Q: The target is a GIY-YIG nuclease family protein from Pseudomonadota, and the binder is a nanobody.

Target sequence: MTDWQQPWFVYLLECTSGRIYTGVTPVVDRRITQHVKGRGALFTKINRPTRLLAAKPFASQHEAMKIEKQVKKAGAVEKRTLAAIWASQHPLSPDAQALFNS

Starting design: QLQLVESGGGLVQPGGSLRLSCEASGSISGIKYSAWYRQAPGKQRELVAWISSSGSTLYADSVKGRFTISRDNAKNTVYLQMNSLRPEDTAIYYCAAQQFIRLRDFQHWGKGTPVTVSS

A model of the two together, with the target as the first chain:
Amino acid sequence: MTDWQQPWFVYLLECTSGRIYTGVTPVVDRRITQHVKGRGALFTKINRPTRLLAAKPFASQHEAMKIEKQVKKAGAVEKRTLAAIWASQHPLSPDAQALFNS
Amino acid sequence: QLQLVESGGGLVQPGGSLRLSCEASGSISGIKYSAWYRQAPGKQRELVAWISSSGSTLYADSVKGRFTISRDNAKNTVYLQMNSLRPEDTAIYYCAAQQFIRLRDFQHWGKGTPVTVSS
């Protein structure tokens, strides 16, 4: 079975020193776990992730990757503003934040 | 383990309504989202509606404004309210759930419930 229209998330992680990592994933909790364990990306190995700022779903991987590219170009203030808007539209699960405590 | 059972499908006239149900039983902890997919004969399975554990939703463009996904946690049941049905909505509708438990991902499917929209 192929999963032609699985939703994909664009997510933003706050990291040490307030730096922000932007990524895409079909499964937010698994991806956060990878980042916390140092298996996510070089950026988050060097800049330890401390919390999830936002995760917004999109209908496809292609759409999510397009948005991710745009978000990565934004400055930190713009990223935080966007994250606040996304979090108000798509409330974050308390379970997702708990992943940073392990 | 986790079992998903769909119900509520049937034959309906264009413009009519149906409500599909998907009851989850067994090992239900760790469900992160649930979704409805559909597959018409000769076509690929497509996402119809999606709901996260926190209540966020997503819909295919073809069903926006007509279909509503919702969840009743007390009954471990996810619903798809289908209004203003069209012949092109005819398909087998499948319930799916994504479970994340002990750092492992599981995707589960029901066996499907057929919906026929015909005059």

How does this design sit on the target?

A: Numbering runs sequentially along each chain, not by an antibody scheme. The binder's CDR2 lies across target P7, F9 and P57 and reaches the loop around H90. CDR1 and CDR3 meet the target helix carrying D29 and R30. Every structure and outcome here reflects how a prediction model sees the interface, not a laboratory measurement. Each mutant is built from and compared with the reference, the best design so far.

Q: What does S to P at position 54 do?

A: It ranks worse. In the reference, this CDR2 serine hydrogen-bonds to the backbone of target P91. Proline cannot donate that bond, which may be why the mutant has no reliable placement.

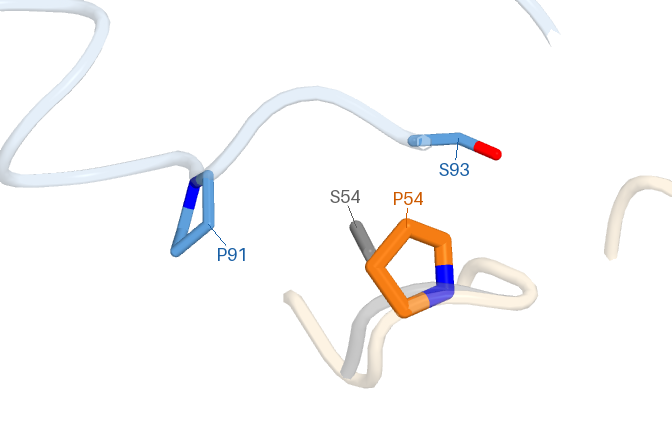
S to P at position 54, overlaid near target P91 and S93, with the old side chain gray, the new one orange and target residues blue. Each close-up shows one of several predicted models, with close polar atoms joined by dashes; a bond that most other predictions lack is treated as absent in the text.

Q: What about F to Y at position 100, R to G at 102 and F to Y at 106?

A: The modelled interface deteriorates. Of these CDR3 residues, only F100 has steady contacts, against target D29 and R30. The mutant's position is uncertain, and no single replacement can be blamed.

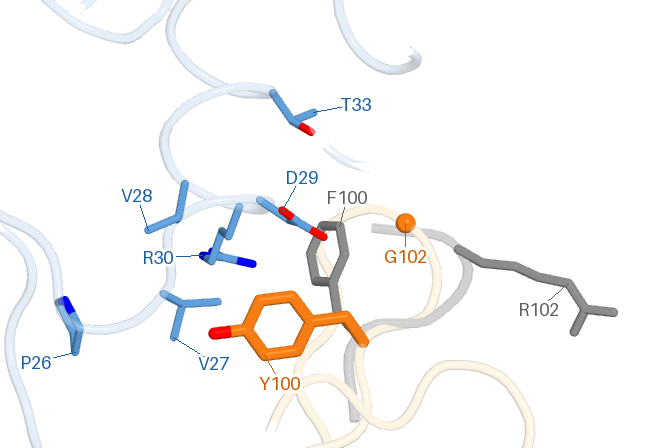
F to Y at position 100 and R to G at 102, overlaid near target V27, D29 and R30.

Q: And W to Y at position 50?

A: That is expected to hurt. W50 in CDR2 rests against target P7, F9 and P57. With tyrosine the docking becomes doubtful, suggesting that this hydrophobic patch needs the broader ring.

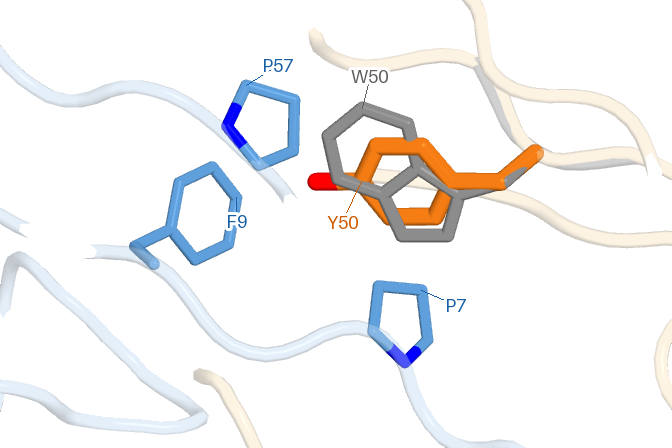
W to Y at position 50, overlaid near target P7, F9 and P57.

Q: How does S to E at position 56 fare?

A: It ranks worse. The small serine fits against target H90. A longer, charged side chain may be hard to accommodate there, though the prediction is too uncertain to show it.

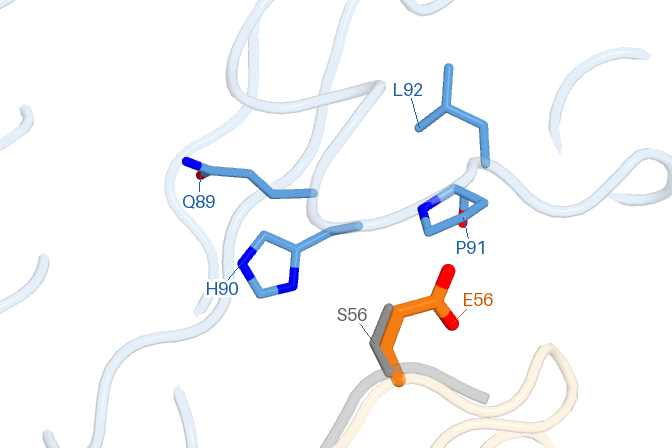
S to E at position 56, overlaid near target Q89 through L92.

Q: Suppose we combine K to S at position 32, Q to L at 98 and D to G at 105?

A: Together they are expected to hurt. Binder K32 forms salt bridges with target D29 and D95, and binder D105 with target R30, while Q98 only grazes the target. The mutant finds no clear seat, plausibly because those charge pairs are removed.

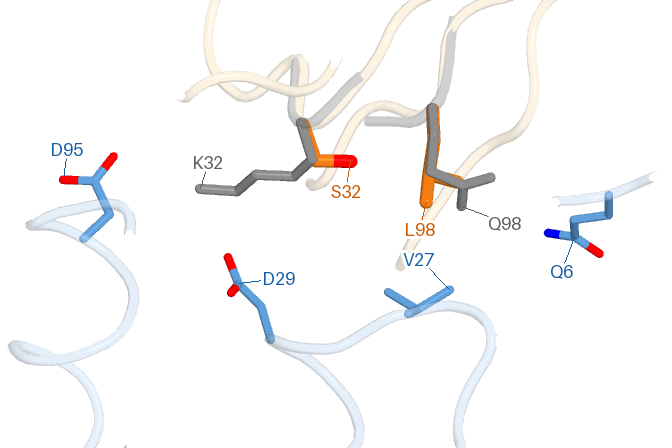
K to S at position 32 and Q to L at 98, overlaid near target Q6, V27, D29 and D95.

Q: What of L to K at position 58 with D to T at 105?

A: The pair ranks worse. Lysine puts a charge where binder L58 meets target P7, and threonine gives up the salt bridge to target R30. Either could explain the unsettled docking.

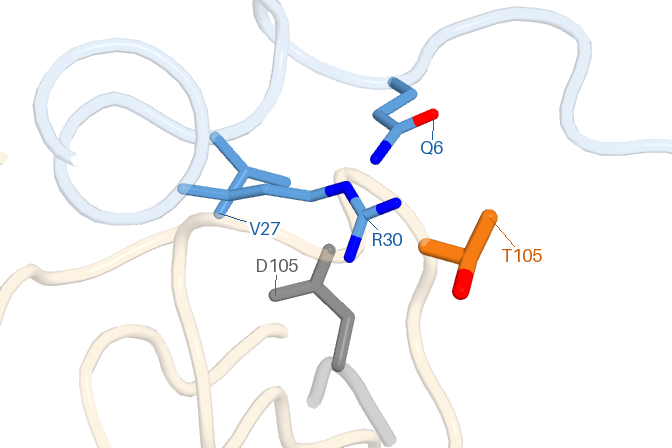
D to T at position 105, overlaid near target Q6, V27 and R30.

Q: And W to L at position 50 with S to R at 56?

A: The modelled interface deteriorates, with no dependable arrangement. Leucine offers the target's hydrophobic patch less surface, and arginine may crowd target H90. Both readings fit the earlier single replacements.

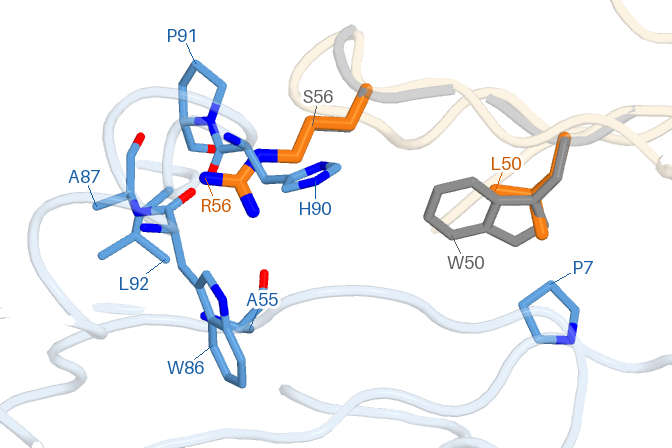
W to L at position 50 and S to R at 56, overlaid near target P7, W86 and H90.

Q: What happens with S to T at position 53?

A: It ranks about the same, so the reference stays. Serine only brushes target S93, and threonine has no steady partner. Elsewhere, binder F100 gains contact with target V27, while binder D105 loses its packing against target R30.

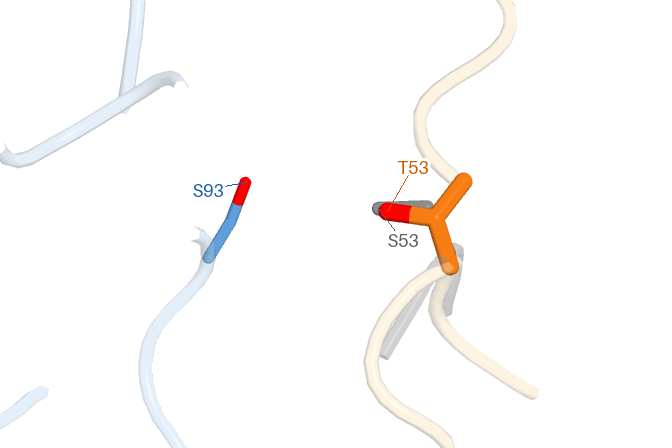
S to T at position 53, beside target S93.

Q: How about K to N at position 32, S to Y at 56 and L to H at 103?

A: This mutant ranks worse. It removes the charge paired with target D29 and D95, adds bulk at target H90 and replaces the leucine touching target T33. Its placement is too uncertain to separate these effects.

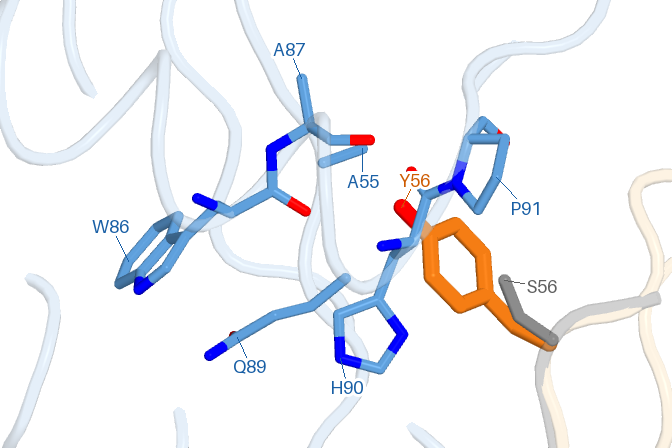
S to Y at position 56, overlaid near target W86, H90 and P91.

Q: What does F to E at position 100 do?

A: The ranking is essentially unchanged, and it is not kept. The ring's contacts with target D29 and R30 vanish, along with some others, while binder L58 gains target P57. The ring appears dispensable.

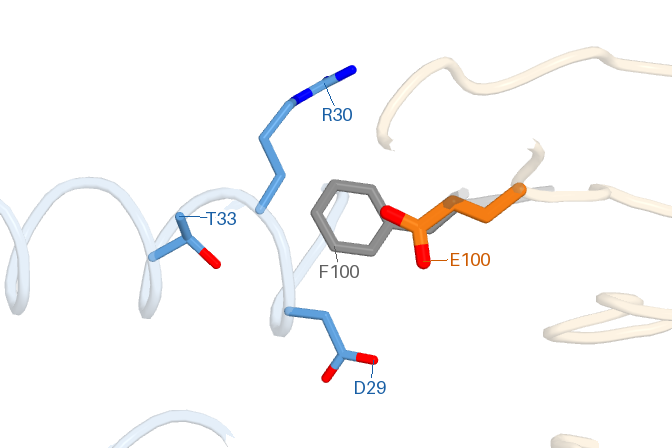
F to E at position 100, near target D29, R30 and T33.

Q: And Y to R at position 33 together with S to P at 54?

A: The modelled interface improves, and this becomes the reference. The binder shifts, and P54 trades serine's hydrogen bond for a fit against target P91, L92 and S93. R33 in CDR1 loses tyrosine's bond to target Q6 and only skims F9. Since proline alone ranks worse, its value seems to depend on how the binder sits.

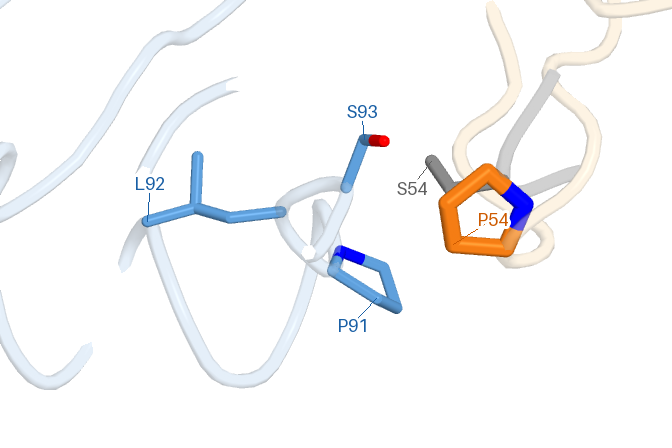
S to P at position 54, with target P91, L92 and S93.

Q: From there, what about R back to Y at position 33, Q to M at 98 and Q to W at 107?

A: It ranks far better and is carried forward. The binder shifts again, and Y33 now lies against target F9 and V27, hydrogen-bonding to the backbone of P26 and V28. Where the CDR3 glutamines had no steady contact, M98 meets target V27 and W107 meets target W4 and Q6. Only these last two replacements distinguish it from the first mutant, so their added nonpolar surface probably matters, though neither is isolated.

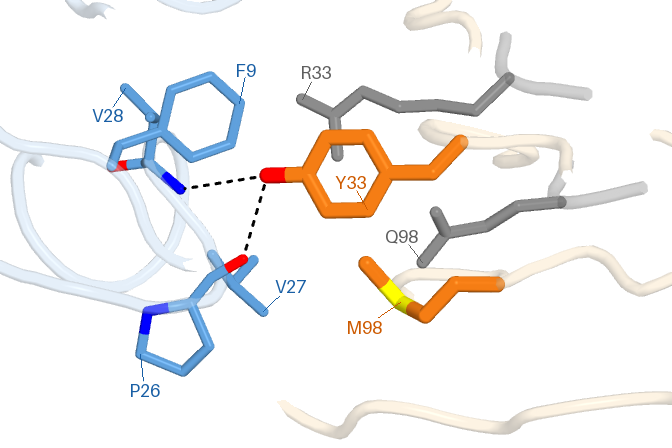
R to Y at position 33 and Q to M at 98, with target F9, P26, V27 and V28.

Q: How does F to K at position 100 fare?

A: It is expected to help, and joins the reference. F100 touches target V27, D29 and R30, whereas lysine has no steady partner, so its own contacts do not explain the gain. Some contacts elsewhere go, but binder R45 gains a backbone hydrogen bond with target D3, binder L47 reaches target A59, and binder W107 hydrogen-bonds to target Q6.

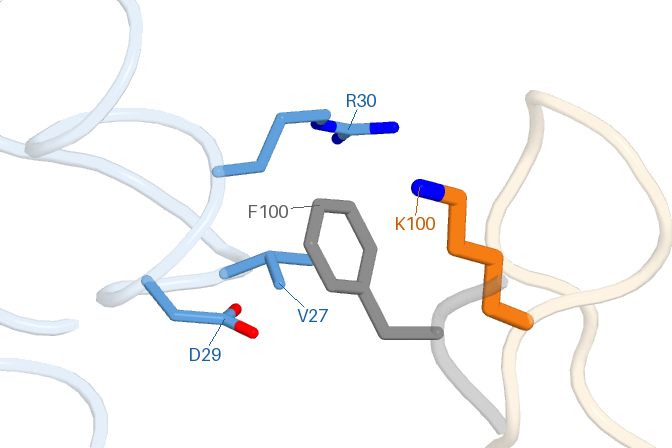
F to K at position 100, near target V27, D29 and R30.

Q: What about K to N at position 32, L to W at 58 and W to D at 107?

A: The mutant ranks far worse and cannot be placed reliably. Possible causes are the lost salt bridge to target D29, extra bulk where leucine fits target P7, P57 and F58, and the missing ring against target W4.

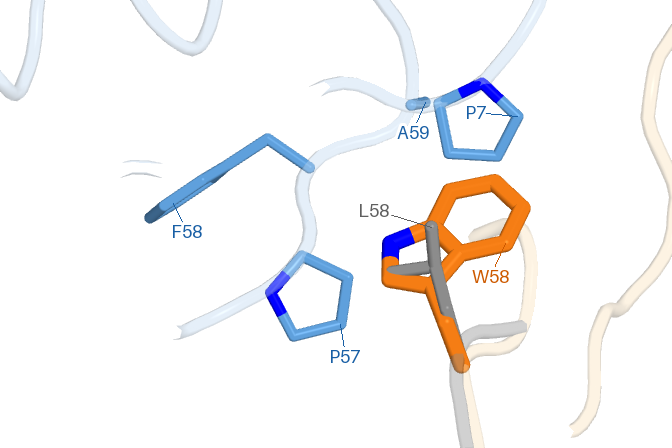
L to W at position 58, overlaid near target P7, P57, F58 and A59.

Q: And K to R at position 32, P to S at 54 and W to Q at 107?

A: The modelled interface deteriorates sharply. R32 keeps the salt bridge to target D29. S54 hydrogen-bonds to target P91 but loses L92 and S93, and Q107 touches target D3 and W4 but loses Q6. Polar bonds may be poor substitutes for the rings' packing.

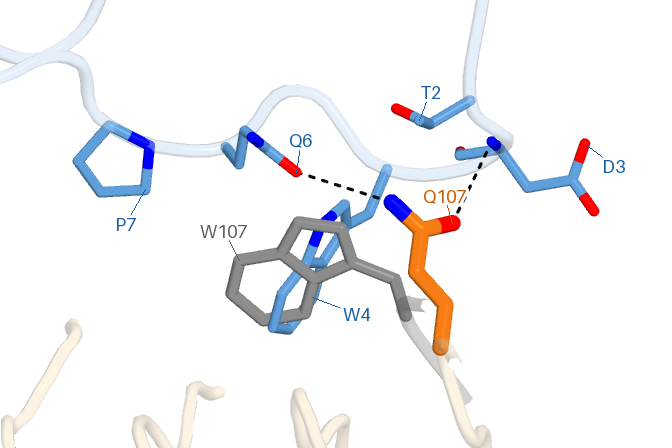
W to Q at position 107, with target D3, W4 and Q6.

Q: What comes of L to G at position 103 with F to Y at 106?

A: It ranks worse. Neither original residue has a steady target contact, so the effect may be indirect, perhaps through CDR3's shape. Binder K100 gains a salt bridge to target D29, but binder M98 leaves target V27, and binder Y33 and W107 lose hydrogen bonds.

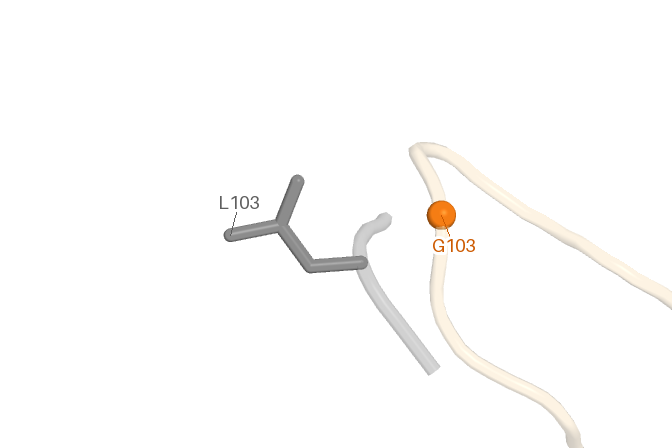
L to G at position 103, with the old binder overlaid on the new pose and no target residue close enough to draw.

Q: How about K to E at position 32, S to Y at 56 and W to Y at 107?

A: These are expected to hurt greatly, and no trustworthy docking emerges. Glutamate may repel target D29, lysine's former partner. Tyrosine may be too large where serine hydrogen-bonds to target H90, yet smaller than ideal against target W4.

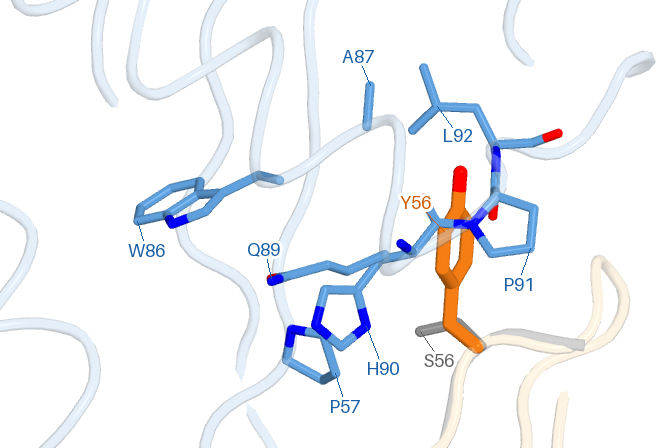
S to Y at position 56, overlaid near target P57, W86 and H90.

Q: And S to M at position 34 with K to Y at 100?

A: That ranks far worse. Neither original residue contacts the target steadily, nor does M34, but Y100 settles against target S93 and D95 as the binder shifts. Binder K32 loses its bridge to target D29, and binder W50 loses target F9. The new contacts seem to cost more useful ones.

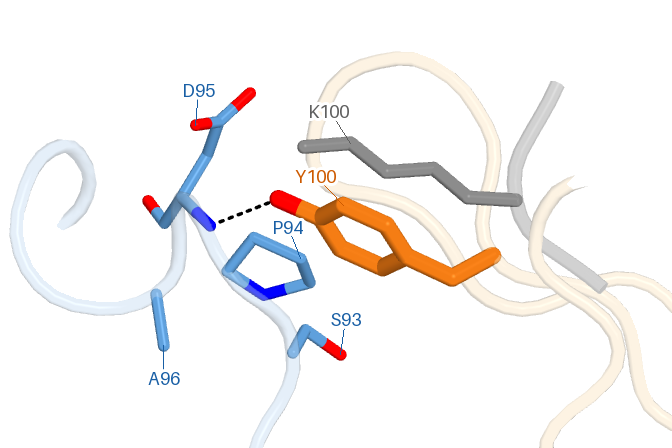
K to Y at position 100, with the old binder overlaid on the new pose near target S93 through A96.

Q: What about D to S at position 105 with W to Y at 107?

A: The modelled interface deteriorates greatly. Y107 still touches target W4 and hydrogen-bonds to Q6, but S105 loses target V27 and the R30 salt bridge. The binder shifts, and its Y33 leaves target F9. The lost charge is a plausible cause, though not isolated.

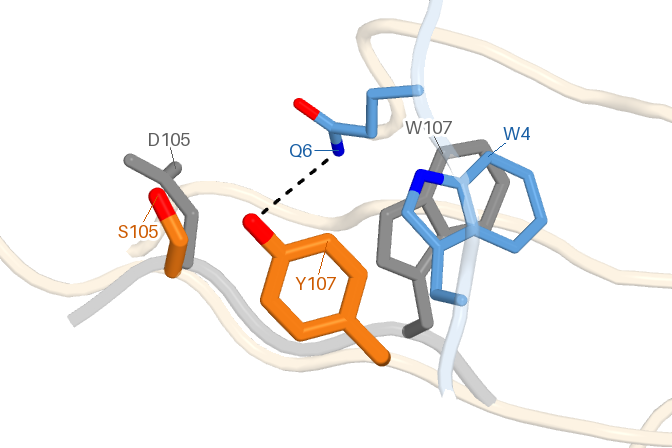
D to S at position 105 and W to Y at 107, with the old binder overlaid on the new pose near target W4 and Q6.

Q: Which design is best overall?

A: The one carrying P54, M98, K100 and W107, with Y33 restored. It ranks far better than the start, and its interface is confidently predicted.

Final design: QLQLVESGGGLVQPGGSLRLSCEASGSISGIKYSAWYRQAPGKQRELVAWISSPGSTLYADSVKGRFTISRDNAKNTVYLQMNSLRPEDTAIYYCAAMQKIRLRDFWHWGKGTPVTVSS

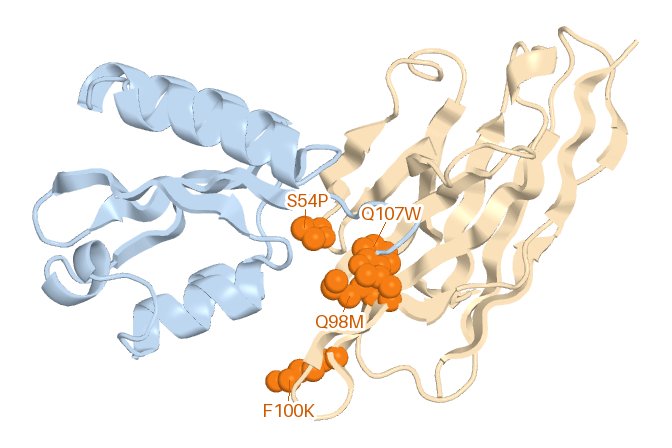
The final complex, with the target pale blue, the binder pale orange and side chains that differ from the start as orange spheres.

Q: What does this target want from a binder?

A: The predictions favor broad nonpolar coverage. Binder W50 and L58 cover the target patch around P7 and P57, while binder Y33 and M98 meet target V27. Binder W107, with framework Y37, R45 and W109, gathers around target W4. At the target's H90 to S93 loop, they favor a small serine at binder position 56 and, given the other replacements, proline at 54.

They also favor complementary charges, with binder K32 facing target D29 and binder D105 facing target R30, although neither is varied alone. At binder position 100, lysine ranks above phenylalanine despite lacking a steady contact. The replacements to avoid are smaller side chains at 50 and large ones at 56 and, judging from combined mutants, any that remove the tryptophan at 107 or the charges at 32 and 105.